Sequence changes in a nanobody designed against spastin

Target, spastin: MGSMEAERVRVFHKQAFEYISIALRIDEDEKAGQKEQAVEWYKKGIEELEKGIAVIVTGQGEQCERARRLQAKMMTNLVMAKDRLQLLE

Starting nanobody (both chains numbered sequentially, with no antibody numbering scheme): QVQLVESGGGLVQAGGSLRLACIASGRIFSLYSMAWFRQAPGKEREFVAAIRASGGSTYYGESVKGRFTISRDNAKNTVYLQMNRLKPEDTAVYFCAAEPFNLAEDFTTKGFDFWGQGTQVTVSS

Structure prediction before any mutation:
């Protein structure tokens, strides 16, 4: 059902939000050995972003429209996360 | 840990202008989306304006659209709020806020991890 797919997008986004926020906080700290930890959290966030973007949301209504707008935002965050990961690796 | 410090607040007559600045201490400032919120006495913090980390897209609360302009200078770790045609209703403490990337789903306080101490703006009639 369309509302189930919209909820899946929101769950993936919430997970990506958590992982990338952790990654960025570690990334800000230049302590030795933490760069690898930030890389691992960015990778986890990227995975969740990719999962959310891949959900097919074709239903109509507010919930589905919000989910598609969220997917568009997830795409911009994915580009940023991949760019940062490339610089760190 | 990112620290945010606001400046530029003060007393101004209705119709006047002020420019607020917020300086961030983080070393990767360009990866944060920045926002301004405001809080009038007895009210909750409300969204004023935001500027994305990537692309520089801007967003405004309906009550300030067309009068306020948000901008950023990544070389100076600074975000600005140019406030024109100020009204007594704009009187508030203005807070700078930051979130990683563009992760917040909406422009509520829940989506922003880092906050400044605020700067007072008072608009007299």
């Amino acid at each position: 059902m369309g509302s189930m797919e919209a909820e899946r997008v929101r769950v993936f986004h919430k997970q990506a939000f958590e992982y990338i926020s952790i990654a960025l906080r570690i990334d800000e700290d230049e302590k030795a050995g933490q760069k690898e930890q930030a890389v691992e959290w960015y990778k986890k966030g990227i995975e969740e972003l990719e999962k959310g973007i891949a959900v097919i949301v074709t239903g109509q209504g507010e919930q589905c429209e919000r989910a598609r707008r969220l997917q568009a935002k997830m795409m911009t965050n994915l580009v940023m996360a991949k760019d940062r990961l490339q610089l760190l690796e | 840990q990112v620290q945010l410090v606001e400046s530029g607040g003060g007393l101004v007559q209705a119709g006047g202008s002020l420019r607020l600045a917020c300086i961030a201490s983080g070393r990767i400032f360009s990866l944060y989306s920045m926002a301004w919120f405001r809080q009038a006495p007895g009210k909750e913090r409300e969204f004023v304006a935001a500027i994305r980390a990537s692309g520089g897209s801007t967003y405004y609360g309906e009550s300030v659209k067309g009068r306020f302009t948000i901008s950023r200078d990544n070389a100076k770790n600074t975000v600005y709020l140019q406030m024109n045609r100020l009204k007594p209703e704009d009187t508030a403490v203005y807070f700078c806020a930051a979130e990683p990337f563009n992760l917040a789903e909406d422009f509520t306080t829940k989506g922003f991890d880092f906050w400044g101490q605020g700067t007072q703006v008072t608009v007299s009639s």

All structures and binding outcomes described here were predicted by computer, not measured.

Variant 1. Changing A to S at position 53, in CDR2, was predicted to impair binding relative to the starting design. A53 had rested against target M80, which serine only grazed, and binder E105 lost a backbone hydrogen bond to target K73. A hydroxyl probably suited the nonpolar methionine less well than a methyl group did.

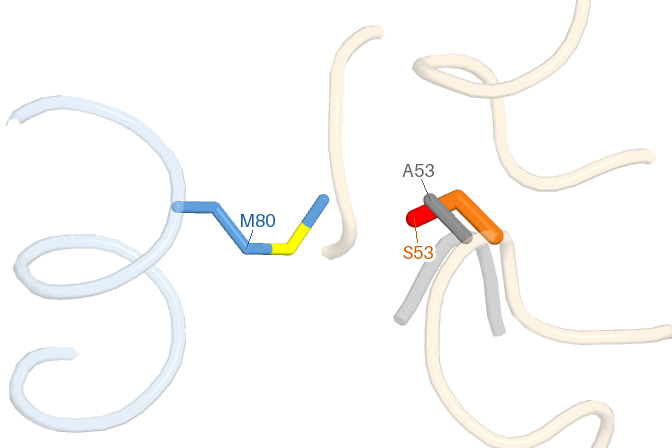
A to S at position 53 beside target M80, with the old side chain gray, the new one orange and target residues blue, as in all close-ups. Here and below, any dashes link polar atoms that lie close in one sampled model; the text follows the consensus of the predictions, so the two can differ.

Variant 2. Together, S to L at position 54 (CDR2) and P to Y at position 100 (CDR3) were predicted to impair binding severely. S54 had contacted target M80, and P100 had lain against target S21 and L24. The variant could not be placed reliably, so crowding by either larger side chain remained conjecture.

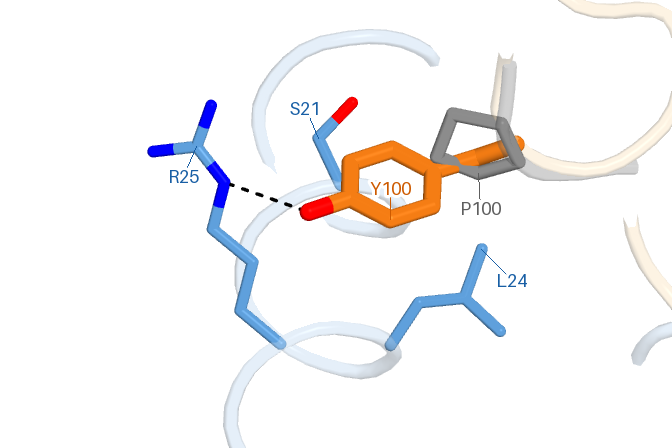
P to Y at position 100, with target S21, L24 and R25.

Variant 3. Two CDR1 changes, I to W at position 28 and L to V at position 31, greatly impaired predicted binding. Both original residues had touched target L24, with I28 also meeting target D27 and E28, and L31 meeting target R84. No dependable binding geometry emerged. Tryptophan may have been too bulky, or valine too short.

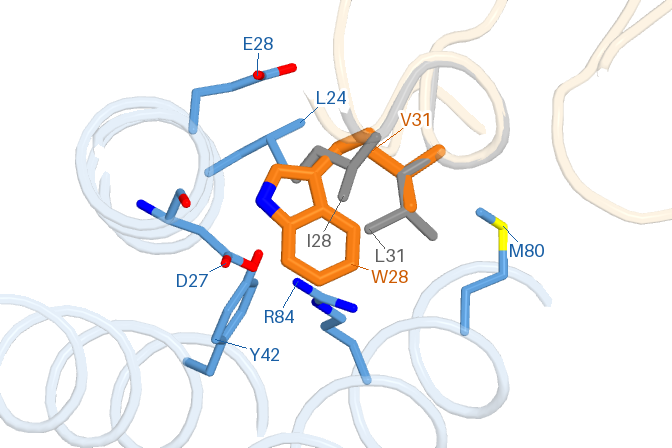
I to W at position 28 and L to V at position 31, overlaid on the earlier design's pose near target L24, D27, E28 and R84.

Variant 4. With R to A at position 27 and Y to K at position 32, both in CDR1, predicted binding was essentially unchanged, and the pair was not kept. Alanine gave up the arginine's salt bridges to target D27 and E30 and its hydrogen bonds, but also removed a positive charge near target R84. K32 still touched target L24 and replaced the tyrosine's hydrogen bond to target E28 with a salt bridge. Gains and losses may have cancelled.

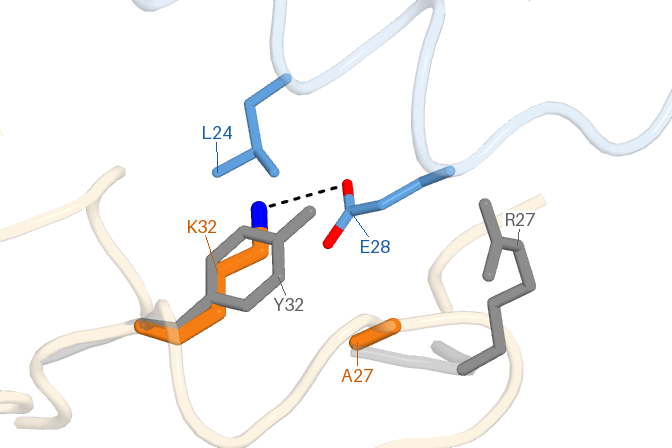
R to A at position 27 and Y to K at position 32 near target L24 and E28, with the old binder overlaid on the new pose.

Variant 5. Changing D to Q at position 113, in CDR3, was predicted to improve binding, and this variant became the running best. The aspartate's salt bridge with target R25 gave way to a hydrogen bond with target S21. Elsewhere, binder I28 gained contact with target R84, while binder L103 lost contact with target N77. A longer, neutral side chain apparently suited this site better than an ion pair, which can be worth little when exposed to water.

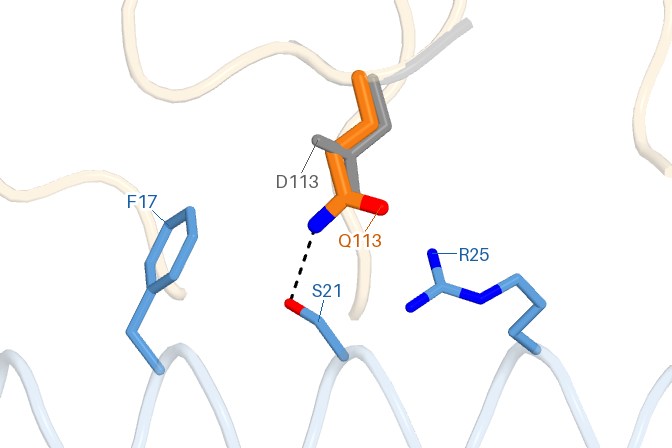
D to Q at position 113, with target F17, S21 and R25.

Variant 6. The CDR3 changes N to D at position 102 and L to F at position 103 improved predicted binding, and both joined Q113 in the running best. D102 retained the backbone hydrogen bond to target N77 and added a salt bridge to target K73. F103 kept leucine's backbone hydrogen bond to target H13 and its contacts with target F17 and I20, and also packed against target H13, A16, L49 and N77. Either the charge pairing or the broader nonpolar contact could have accounted for the gain.

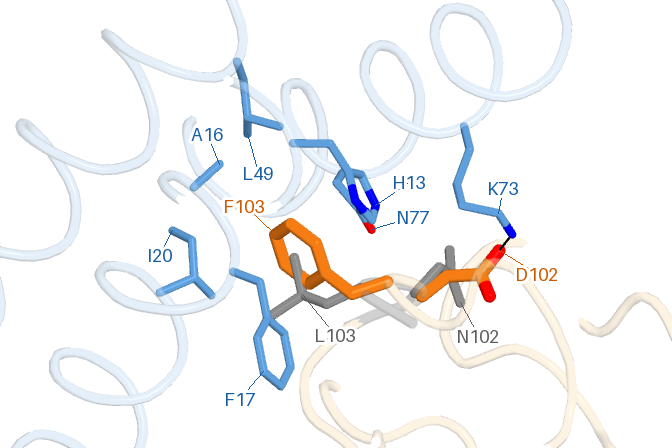
N to D at position 102 and L to F at position 103, with target H13, A16, F17, I20, L49, K73 and N77.

Variant 7. Combining Y to R at position 32 with F to S at position 101, in CDR3, was predicted to impair binding sharply. Y32 had contacted target L24 and E28, while F101 had packed among target I20, L24, Y42, N77, M80 and A81. The new arrangement was too uncertain to interpret, although serine could hardly have covered that largely hydrophobic surface.

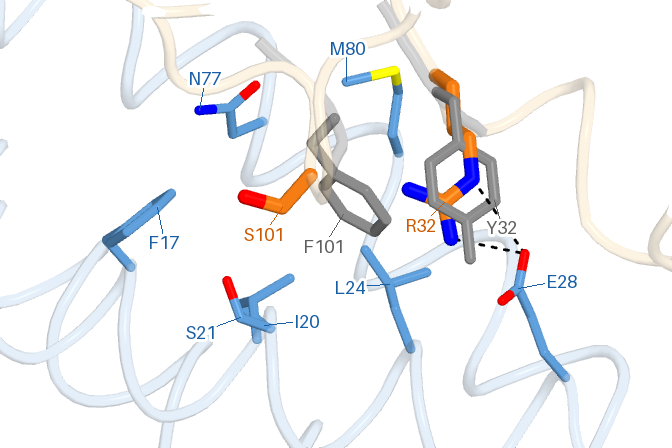
Y to R at position 32 and F to S at position 101, with target I20, L24, E28, N77 and M80.

Variant 8. Changing I to K at position 28 and D to N at position 102 impaired predicted binding. K28 formed a salt bridge with target E30 but brought positive charge close to target R84, and binder R27 lost its bonds to target D27. N102 kept the backbone hydrogen bond to target N77 but not the salt bridge to target K73. The lost ion pairs may have outweighed the new one.

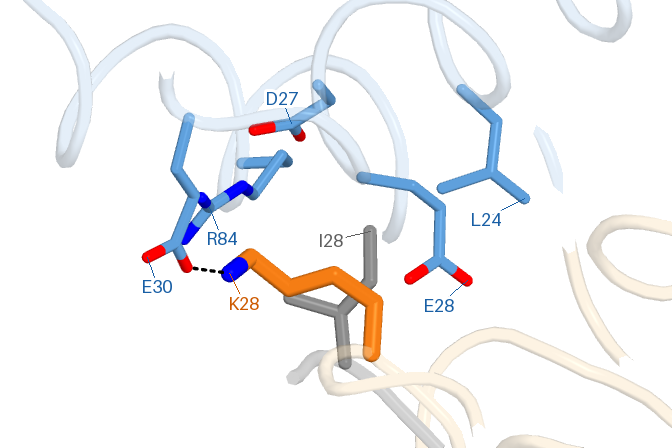
I to K at position 28, with target L24, D27, E28, E30 and R84.

Variant 9. On its own, F to T at position 103 was predicted to impair binding greatly. Threonine made no persistent contact with the target, whereas phenylalanine had spanned the patch around target A16, F17, I20 and L49. This suggested that the site needed a sizeable hydrophobic side chain.

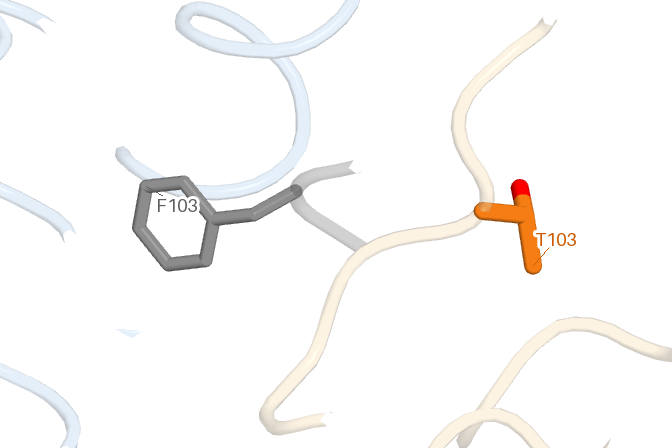
F to T at position 103, with the old binder overlaid on the new pose and no target residue near enough to draw.

Variant 10. Pairing Y to R at position 32 with F to W at position 101 severely impaired predicted binding. No reliable placement was obtained to compare with the contacts of Y32 at target E28 and F101 around target I20 and M80. Tryptophan may have overfilled the phenylalanine's site, but R32, shared with variant 7, could also have been responsible.

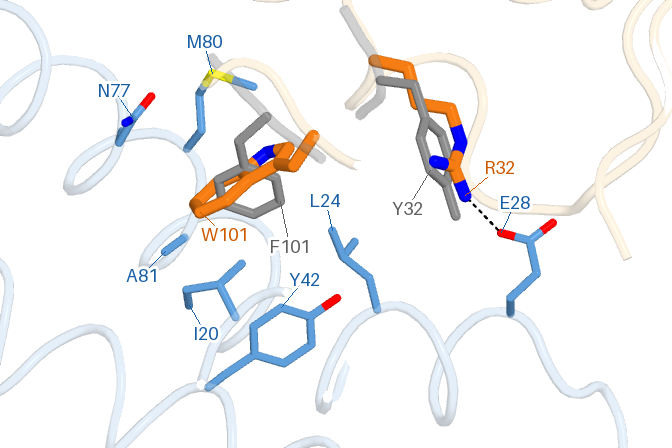
Y to R at position 32 and F to W at position 101, with target I20, L24, E28, Y42, M80 and A81.

Variant 11. The changes F to Q at position 101 and D to T at position 102 were predicted to impair binding heavily. Glutamine made a backbone hydrogen bond to target N77 but packed only against target M80. Threonine hydrogen-bonded to target N77 and lacked the salt bridge to target K73. The added polar bonds apparently could not replace the aromatic packing and the ion pair.

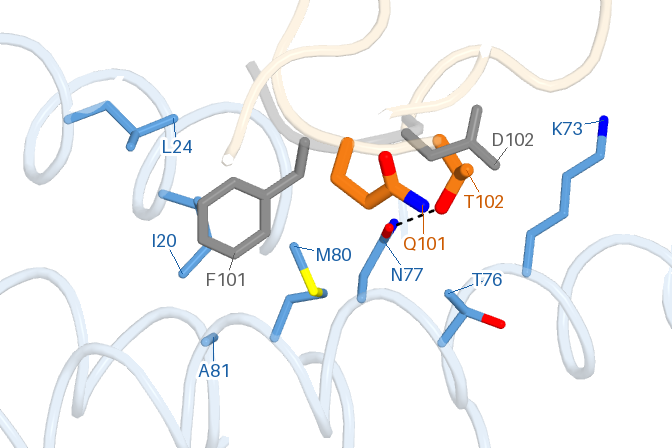
F to Q at position 101 and D to T at position 102, with target I20, L24, K73, N77, M80 and A81.

Variant 12. Changing R to E at position 27 and I to L at position 28 made no appreciable difference to predicted binding, and the running best stood. E27 only brushed target E30, forfeiting the arginine's salt bridges, while L28 touched target D27 and E28 but no longer L24. As in variant 4, the many polar contacts of R27 seemed dispensable, perhaps because repulsion from target R84 offset them.

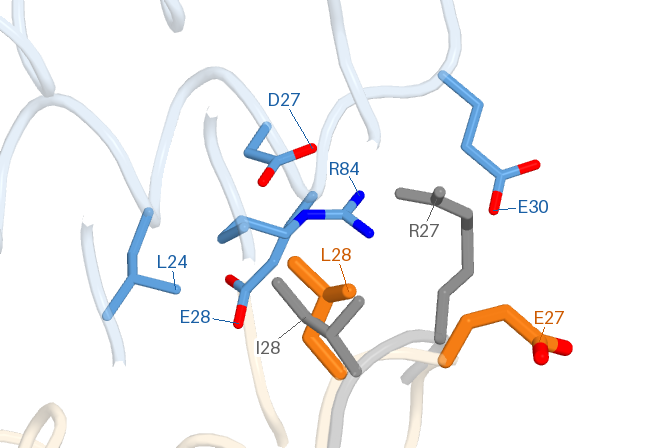
R to E at position 27 and I to L at position 28, with target L24, D27, E28, E30 and R84.

Variant 13. With I to L at position 28 and F to L at position 103, predicted binding stayed about level, and neither change was adopted. L28 added contact with target R84 and a backbone hydrogen bond to target E28. L103 kept target F17, I20 and N77 but did not reach A16 or L49. Leucine thus appeared adequate at position 103, at least alongside L28 and D102.

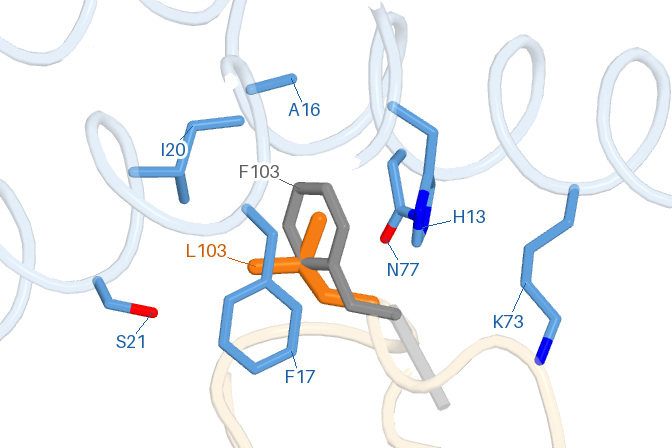
F to L at position 103, with target H13, A16, F17, I20 and N77.

Variant 14. Two CDR3 changes, P to L at position 100 and A to V at position 104, were predicted to impair binding. The contacts did not explain this: L100 still touched target F17, S21 and L24, and V104 kept the backbone hydrogen bond to target K73. Losing proline's rigidity or adding a branched side chain may have disfavored the loop's bound shape.

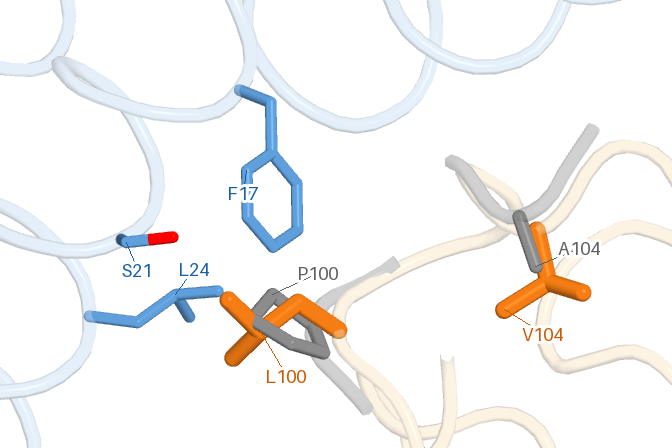
P to L at position 100 and A to V at position 104, with target F17, S21 and L24.

Variant 15. Changing S to I at position 54 and F to S at position 103 greatly impaired predicted binding. I54 added target T76 to its contact with target M80. S103 held the backbone hydrogen bond to target H13 but packed only against target F17. Given variant 9, the small polar residue at position 103 was the likelier cause.

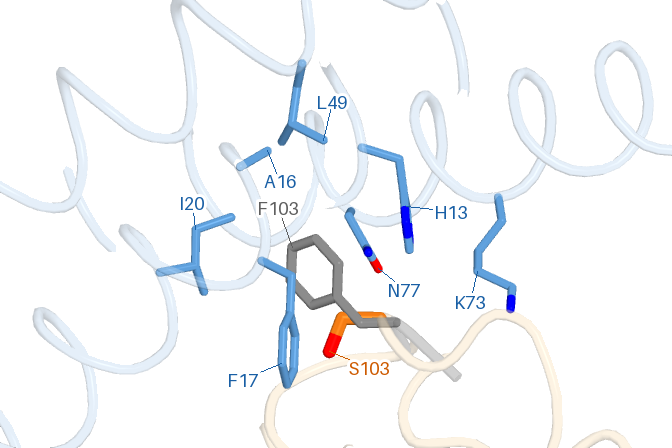
F to S at position 103, with target H13, A16, F17, I20 and L49.

Variant 16. Together, D to H at position 102 and F to Y at position 103 were predicted to impair binding sharply. H102 touched target K73 without a salt bridge. Y103 still met target H13 and F17 but lost A16, I20, L49 and N77, and binder Y32 lost its hydrogen bond to target E28. The tyrosine hydroxyl may have kept the ring out of the nonpolar patch, although the two changes were not separated.

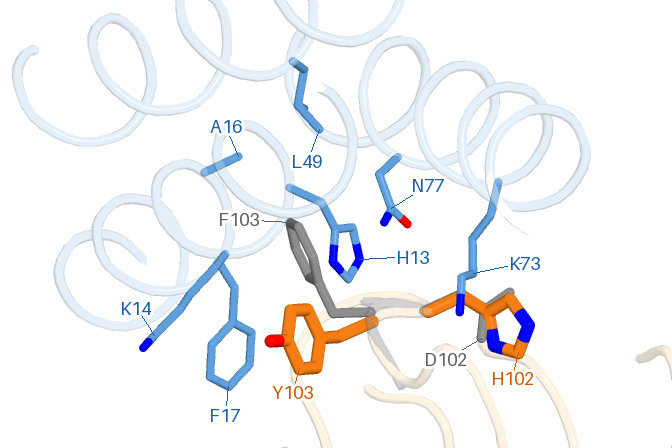
D to H at position 102 and F to Y at position 103, with target H13, A16, F17, L49, K73 and N77.

Variant 17. Combining I to L at position 28 with E to V at position 99, in CDR3, improved predicted binding, and both changes were kept. E99 had made no lasting target contact, whereas V99 packed against target F17. L28 gained a backbone hydrogen bond to target E28 but lost target L24, as did binder F101, and binder Y32 lost its hydrogen bond to target E28. Because L28 had appeared in two neutral variants, the new hydrophobic contact of V99 was the more plausible contributor, though it was never tested alone.

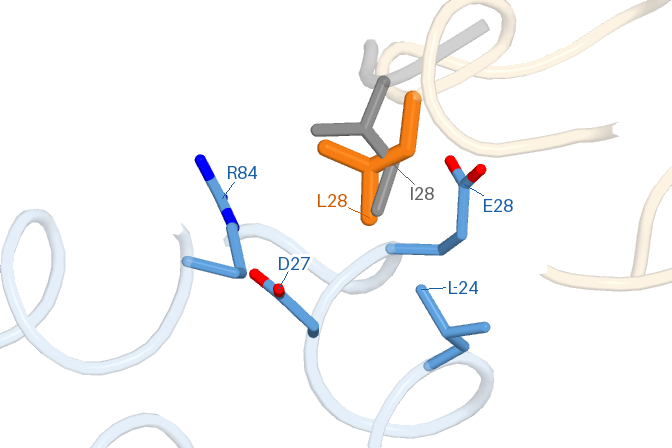
I to L at position 28, with target L24, D27, E28 and R84.

Variant 17 was the best design overall, differing from the start by L28, V99, D102, F103 and Q113. Its predicted binding was greatly improved over the starting design, and its interface was modelled with confidence.

Final nanobody: QVQLVESGGGLVQAGGSLRLACIASGRLFSLYSMAWFRQAPGKEREFVAAIRASGGSTYYGESVKGRFTISRDNAKNTVYLQMNRLKPEDTAVYFCAAVPFDFAEDFTTKGFQFWGQGTQVTVSS

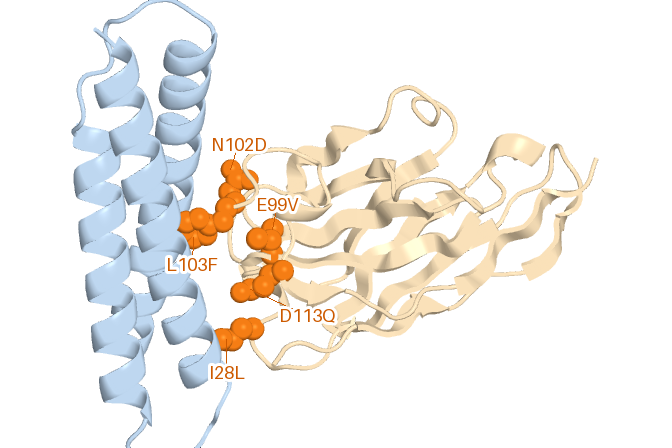
The final complex, with spastin pale blue, the nanobody pale orange and side chains that differ from the start as orange spheres.

The predictions favored a binder whose CDR3 covered spastin's helical face with well-fitted hydrophobic side chains. These were phenylalanine at position 101 against target I20, M80 and A81, and phenylalanine or leucine at position 103 against target F17 and I20, supported by V99 and P100 at target F17. The favored polar partners were aspartate at position 102 for target K73 and neutral glutamine at position 113 for target S21, while the backbone at positions 102 to 104 bonded to target N77, H13 and K73. At the edges, the predictions favored keeping A53 at target M80, L31 at target L24, and leucine or isoleucine at position 28, whereas position 27 appeared tolerant. The clearest thing to avoid was a small polar residue at position 103. Variants that replaced F101, P100 or D102, or carried Y103, also fared worse, although each included a second change.